User: The target is a bacterial nucleoside hydrolase.

Target sequence: MKRIILDCDTGVDDALALLLAMRSPELSVAAITTVSGNTTAALAARNTLLTLALLGEGPFPPVARGETAPLERGLVTAAHVHGGDGLGGITKLRDADGSRRYPEPAPGLDPRDGPDLILDTVGRFPDAITLIATGPLTNVARTIIRSPARMRRVKELIVMGGAFRVYGNTTPVAEFNIFADPHAAQLVLDFGLPLTLVPLDVTESVCLMRPEVEALAEGAPLARFVRDVTREYTDYHARRDGFPGCYLHDPITVALAIDPTLLESAAAFVQVETTGDVTLGQTVADLRPGKRARPNARVCTAIDAERFLALFRERVMGTE

Starting minibinder sequence: SDEEEEEEFKDLFEDYDEDNDDDDDELIEDYEFILKLIKKLGLKHIPYFIEYYEEKIEELRNN

All structures and binding effects discussed here are computed predictions, not experimental measurements.

The first mutant changes the binder's phenylalanine 33 to leucine. In helix 2, Phe33 rests against the target's Asp190 and Phe191. What happens?

Expert: Predicted binding is stronger, and this mutant becomes the parent sequence. Leu33 keeps only the Phe191 contact, and the binder shifts, bringing its Ile34 against the target's Ile144 and its Leu41 against the target's His183. The smaller hydrophobic side chain may let the helix settle better.

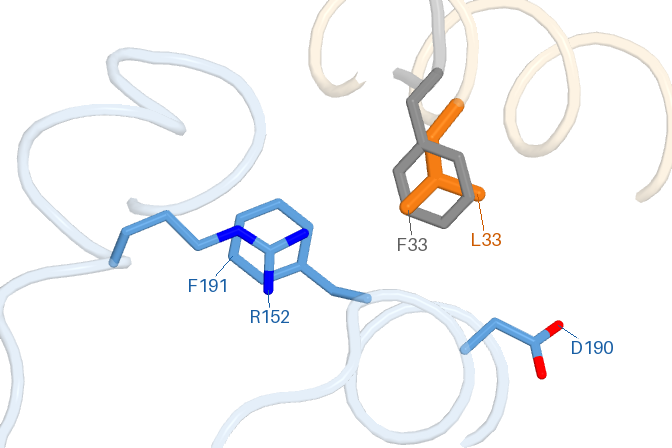
Phenylalanine 33 to leucine, with the old side chain gray, the new one orange, and the target's Arg152, Asp190 and Phe191 blue. Dashes in these pictures mark polar contacts in a single prediction; the text goes by what most predictions agree on, which may be fewer bonds.

User: What about leucine 43 to asparagine? This loop residue lies against the target's Leu71 and His183.

Expert: Predicted binding is much weaker, so the parent sequence stays. Asn43 only grazes the target's Leu71, Glu72 and Arg142. The binder moves, and its Lys40 loses a salt bridge to the target's Asp190. A polar amide is probably a poor substitute for leucine on this partly hydrophobic patch.

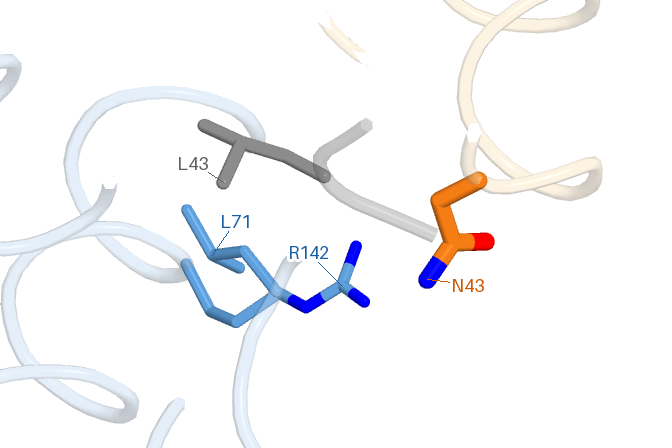
Leucine 43 to asparagine near the target's Leu71 and Arg142, with the old binder overlaid on the new pose.

User: In the parent sequence, loop residue Tyr16 touches the target's Leu119 and hydrogen-bonds to its Asp120. How does tyrosine 16 to phenylalanine fare?

Expert: Predicted binding is about the same, and the edit is not kept. The binder shifts, and Phe16, lacking the hydroxyl, makes no lasting contact with the target. The tyrosine's contacts seem to contribute little here.

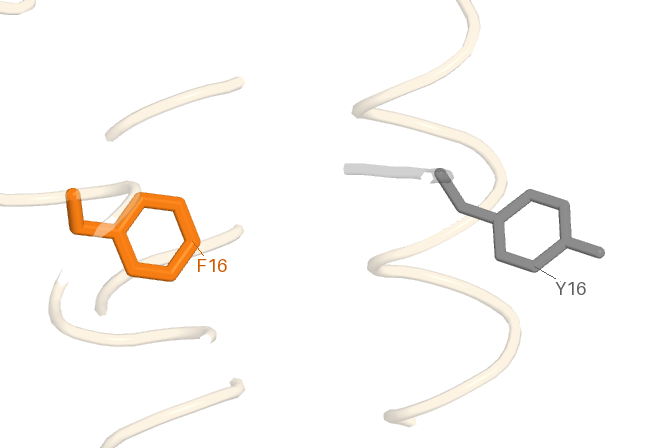
Tyrosine 16 to phenylalanine, with the old binder overlaid on the new pose.

User: And tyrosine 16 to threonine, starting from those same contacts?

Expert: Again predicted binding is essentially unchanged, and Tyr16 stays. Thr16 has no stable hold on the target either, which suggests that even the ring is dispensable in this parent sequence.

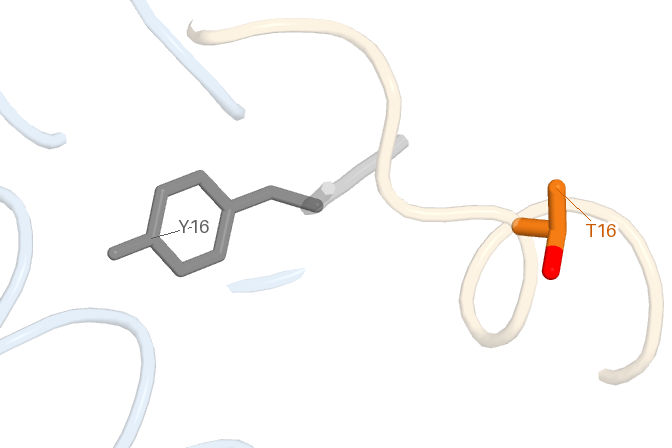
Tyrosine 16 to threonine, with the old binder superimposed on the new pose.

User: The next mutant pairs leucine 33 to lysine with leucine 43 to methionine. On the target, the first leucine touches Phe191, and the second touches Leu71 and His183. What is the result?

Expert: This pair makes predicted binding much weaker, and both edits are dropped. In a shifted pose, Lys33 still touches the target's Phe191 and hydrogen-bonds to the backbone there and at Asp190, but its positive charge sits near the target's Arg152. Met43 meets the target's Leu71 and Glu72 and leaves His183. Charge repulsion, a poorer fit at position 43, or both could be responsible.

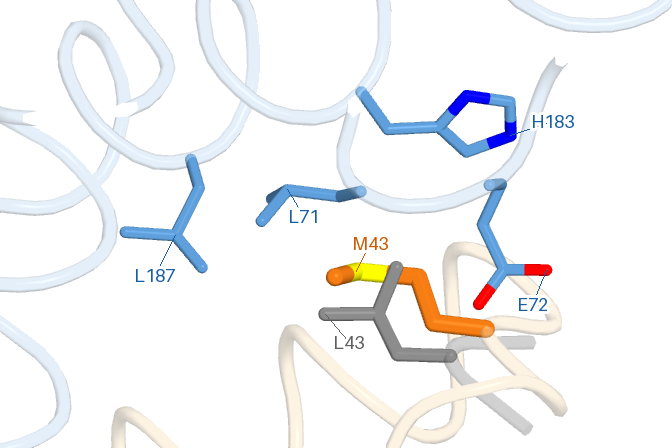
Leucine 43 to methionine beside the target's Leu71, Glu72, His183 and Leu187.

User: What about aspartate 30 to tyrosine with phenylalanine 49 to isoleucine? Asp30, in helix 2, touches the target's Pro148 and Phe191 and forms a salt bridge with its Arg152. Phe49, in helix 3, leans on the target's Ile145.

Expert: Predicted binding is stronger, and both edits enter the parent sequence. Tyr30 lies along the target's Pro148, Ala149 and Arg152, while Ile49 keeps the Ile145 contact. The binder's His45 also gains a backbone hydrogen bond to the target's Glu72. Better packing may outweigh the lost salt bridge, though neither edit can be credited alone.

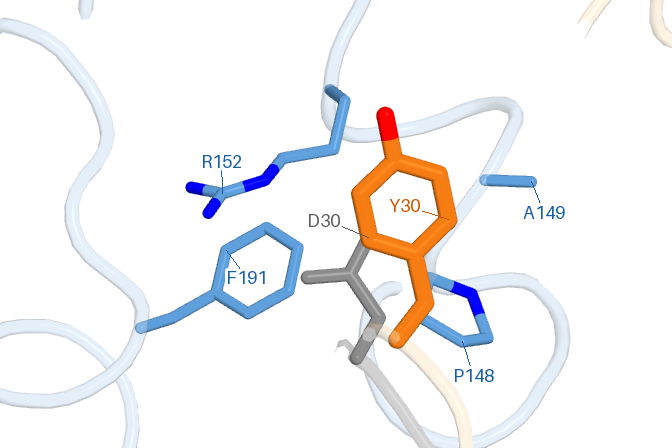
Aspartate 30 to tyrosine with the target's Pro148, Ala149, Arg152 and Phe191.

User: Consider leucine 12 to tryptophan with tyrosine 16 to histidine. Leu12, in helix 1, just brushes the target's Arg146. Tyr16 now hydrogen-bonds to the target's Asp116 and Asp120 and sits against its Asp116, Leu119, Ser147 and Arg150. What follows?

Expert: The mutant's predicted binding is weaker, so it is set aside. Trp12 hydrogen-bonds to the target's Asp116 and touches Leu119, Arg146 and Ser147 too, but His16 makes only glancing contacts. The binder's Asp17 loses its hydrogen bond to the target's Ser147. The tryptophan's gains may not make up for a loosened loop.

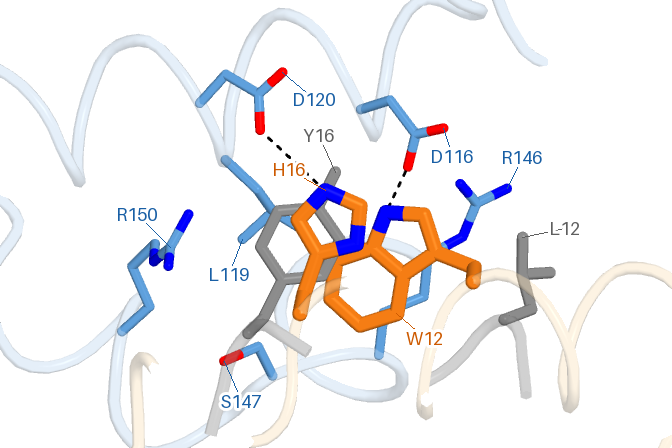
Leucine 12 to tryptophan and tyrosine 16 to histidine among the target's Asp116, Leu119, Asp120, Arg146, Ser147 and Arg150.

User: How about glutamate 6 to phenylalanine with leucine 12 to asparagine? Both are in helix 1, where Glu6 has no consistent target contact and Leu12 skims the target's Arg146.

Expert: Predicted binding is stronger, making this the parent sequence. Neither new residue holds on to the target, so their own contacts do not explain the result. The effect may be indirect, since the binder's Asp17 gains hydrogen bonds to the backbone of the target's Ala149 and Arg150.

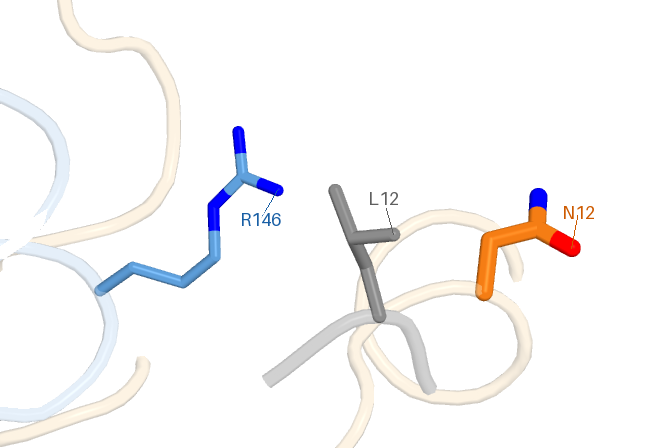
Leucine 12 to asparagine near the target's Arg146.

User: Next comes asparagine 20 to threonine with leucine 37 to isoleucine. Loop residue Asn20 touches the target's Ala149, and Leu37 in helix 2 touches the target's Leu187 and Asp190. How does it compare?

Expert: Together the edits give stronger predicted binding, and both carry forward. Thr20 only brushes the target's Ala149 and Arg150, while Ile37 keeps the leucine's partners and adds the target's Phe191. The binder's Ile34 moves onto the target's Ile145 and Leu187. Helix 2 may fit this hydrophobic surface better, but the two edits' effects cannot be separated.

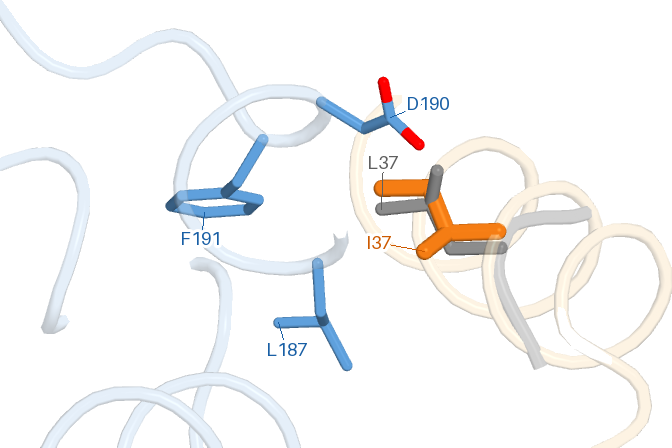
Leucine 37 to isoleucine with the target's Leu187, Asp190 and Phe191.

User: What does aspartate 17 to glutamate do? This loop residue touches the target's Ser147 and Ala149, with hydrogen bonds to Ser147 and the backbone of Arg150.

Expert: It makes predicted binding weaker, and Asp17 stays. Glu17 loses both hydrogen bonds and scarcely reaches the target's Ala149. The charge is the same, so the extra methylene probably puts the carboxylate out of position.

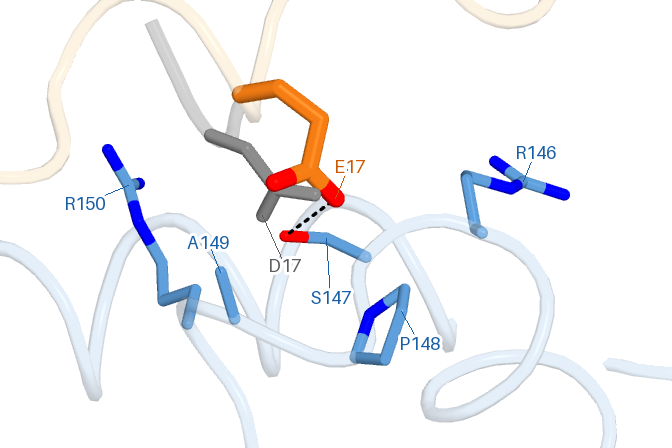
Aspartate 17 to glutamate beside the target's stretch from Arg146 to Arg150.

User: And isoleucine 34 to phenylalanine? In helix 2, Ile34 sits against the target's Ile145 and Leu187.

Expert: Here predicted binding is weaker, leaving the parent sequence as it is. Phe34 contacts the target's Ile144, Ile145 and Pro148, but not Leu187. The binder's Leu33 comes off the target's Phe191, and its Lys40 loses the salt bridge, suggesting that the bulky ring disturbs the helix's seating.

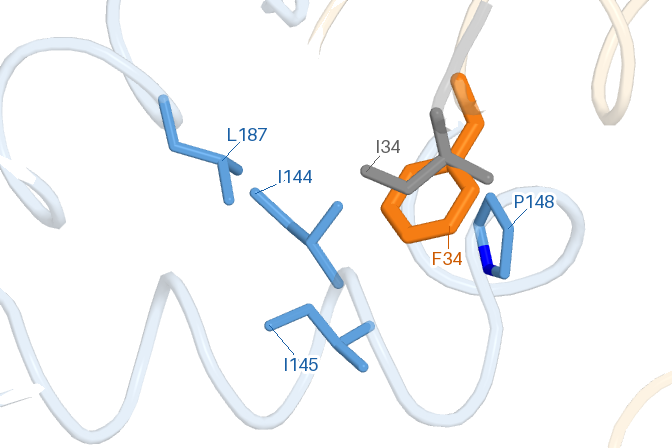
Isoleucine 34 to phenylalanine with the target's Ile144, Ile145, Pro148 and Leu187.

User: What about tyrosine 31 to tryptophan with leucine 43 to glycine? Tyr31, in helix 2, rests on the target's Pro148, and Leu43 now touches the target's Leu71, Glu72 and His183.

Expert: Predicted binding is much weaker, and neither edit is kept. Trp31 has only faint contact with the target's Pro148, as does Gly43 with the target's Glu72. Losing the leucine side chain is a likely cause, in line with the asparagine mutant, although the tryptophan may contribute.

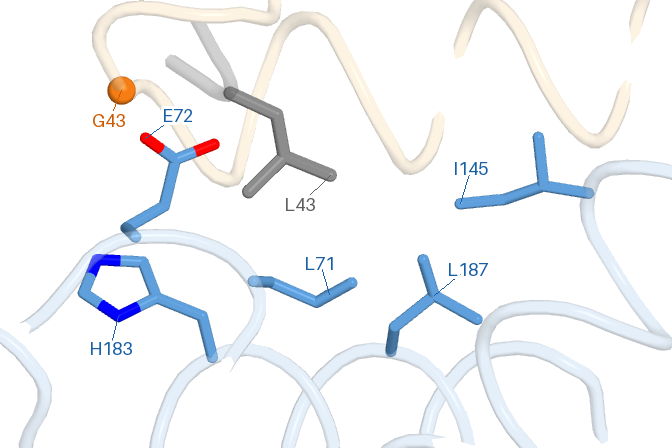
Leucine 43 to glycine among the target's Leu71, Glu72, Ile145, His183 and Leu187.

User: Another mutant combines aspartate 17 to glutamate with threonine 20 to valine. Asp17 hydrogen-bonds to the target's Ser147 and Arg150, and Thr20 grazes the target's Ala149 and Arg150. What happens?

Expert: Predicted binding comes out weaker, so the parent sequence holds. Val20 settles against the target's Ala149, but Glu17 only skims the target from Arg146 to Ala149. The valine apparently cannot offset the missing hydrogen bonds.

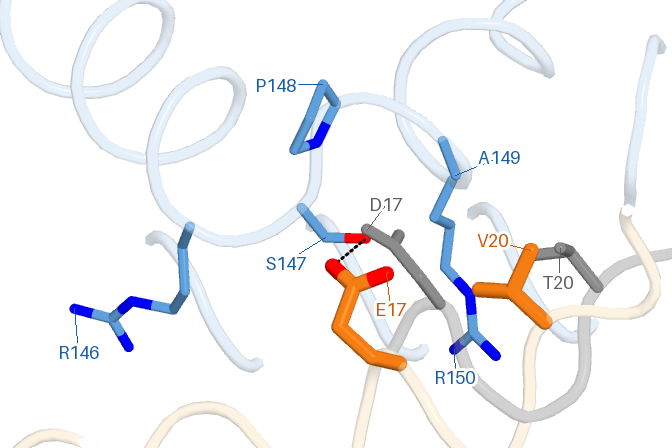
Aspartate 17 to glutamate and threonine 20 to valine along the target's Arg146 to Arg150.

User: How about aspartate 2 to tyrosine with aspartate 22 to asparagine? Asp2, in helix 1, has no regular partner on the target, and loop residue Asp22 lightly touches the target's Ala149.

Expert: There is little change in predicted binding, and the edits are not adopted. Tyr2 finds no partner either, and Asn22 keeps the same light touch. Both positions are probably too peripheral to matter much.

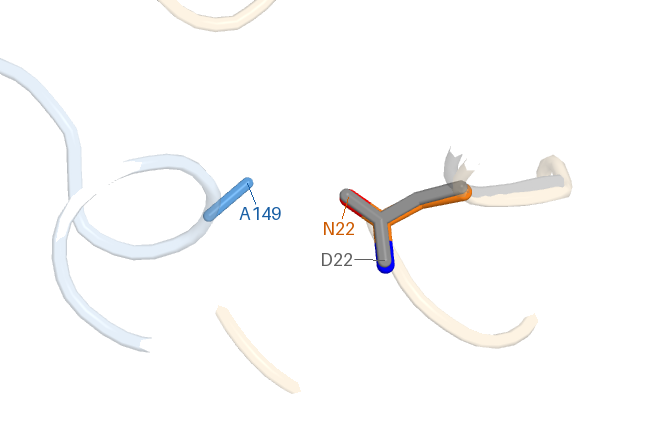
Aspartate 22 to asparagine near the target's Ala149.

User: What about tyrosine 30 to glutamine? Tyr30 currently lies against the target's Ala149 and Arg152.

Expert: Predicted binding stays about level, and Tyr30 remains. Gln30 touches the target's Pro148, Ala149 and Arg152 and hydrogen-bonds to that arginine, which may compensate for the missing ring.

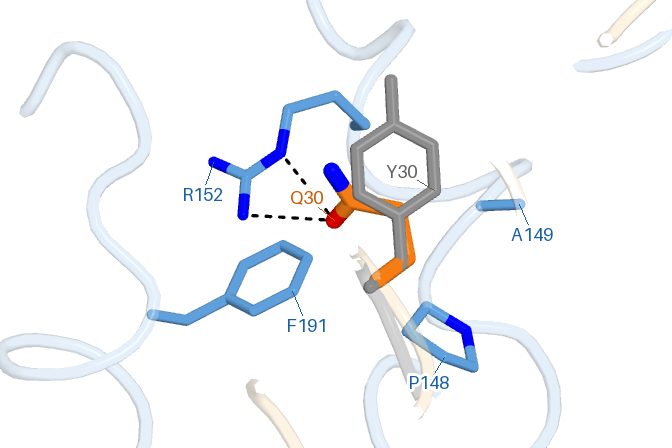
Tyrosine 30 to glutamine with the target's Pro148, Ala149, Arg152 and Phe191.

User: And isoleucine 34 to alanine, where Ile34 contacts the target's Ile145 and Leu187?

Expert: With alanine, predicted binding is weaker, so Ile34 stays. Ala34 touches only the target's Pro148 and seems too short to reach the isoleucine's partners. Taken with the phenylalanine mutant, this suggests a site suited to an intermediate size.

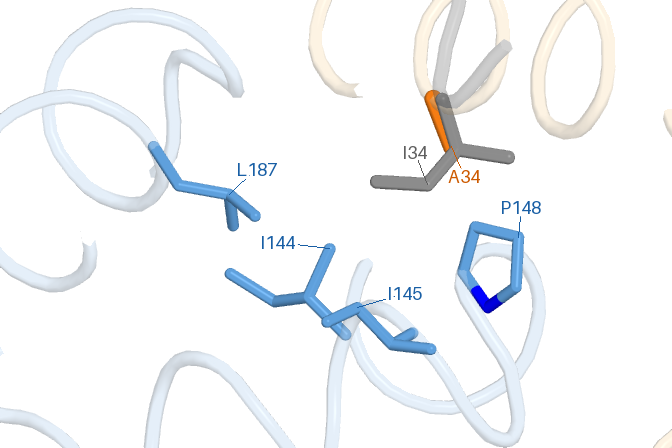
Isoleucine 34 to alanine with the target's Ile144, Ile145, Pro148 and Leu187.

User: Which design is best overall?

Expert: The best is the current parent sequence: SDEEEFEEFKDNFEDYDEDTDDDDDELIEYYELILKIIKKLGLKHIPYIIEYYEEKIEELRNN

Its predicted binding is much stronger than the starting design's, and its interface is modelled with confidence. It differs from the start in having Phe6, Asn12, Thr20, Tyr30, Leu33, Ile37 and Ile49.

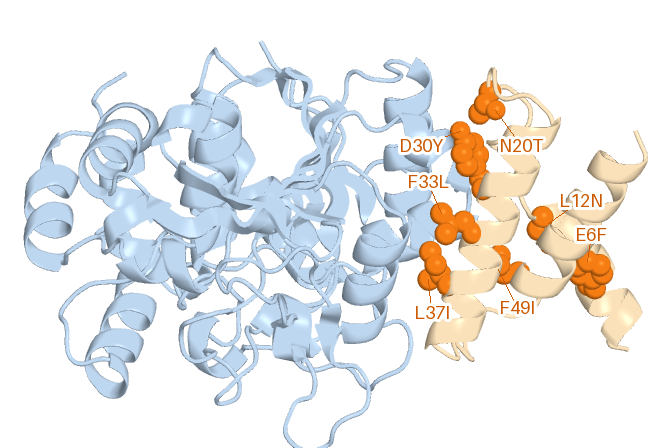
The whole final complex, with the target pale blue, the binder pale orange, and side chains that differ from the start as orange spheres.

User: What does this target want from a binder?

Expert: The predictions favor medium-sized aliphatic side chains along helix 2, where the binder's Leu33, Ile34, Ile37 and Leu41 cover the target's Ile145, Leu187 and Phe191. The binder's Tyr31, Ile49 and Tyr53 extend that packing around the target's Ile145 and Pro148. Leucine at binder position 43, against the target's Leu71 and His183, looks especially important, as every mutant replacing it has much weaker predicted binding.

Among polar contacts, the predictions favor a short aspartate at binder position 17, hydrogen-bonded to the target's Ser147 and Arg150 backbone. The best design also keeps its Lys40 paired with the target's Asp190, though no edit tests that directly. Binder position 30 accepts tyrosine or glutamine, and position 16 tolerates phenylalanine or threonine, at least in an early parent sequence.

The changes to avoid are replacing the binder's Leu43, lengthening its Asp17, and making its Ile34 much larger or smaller. A positive charge near the target's Arg152 is also suspect, although that evidence comes from a mutant with two edits.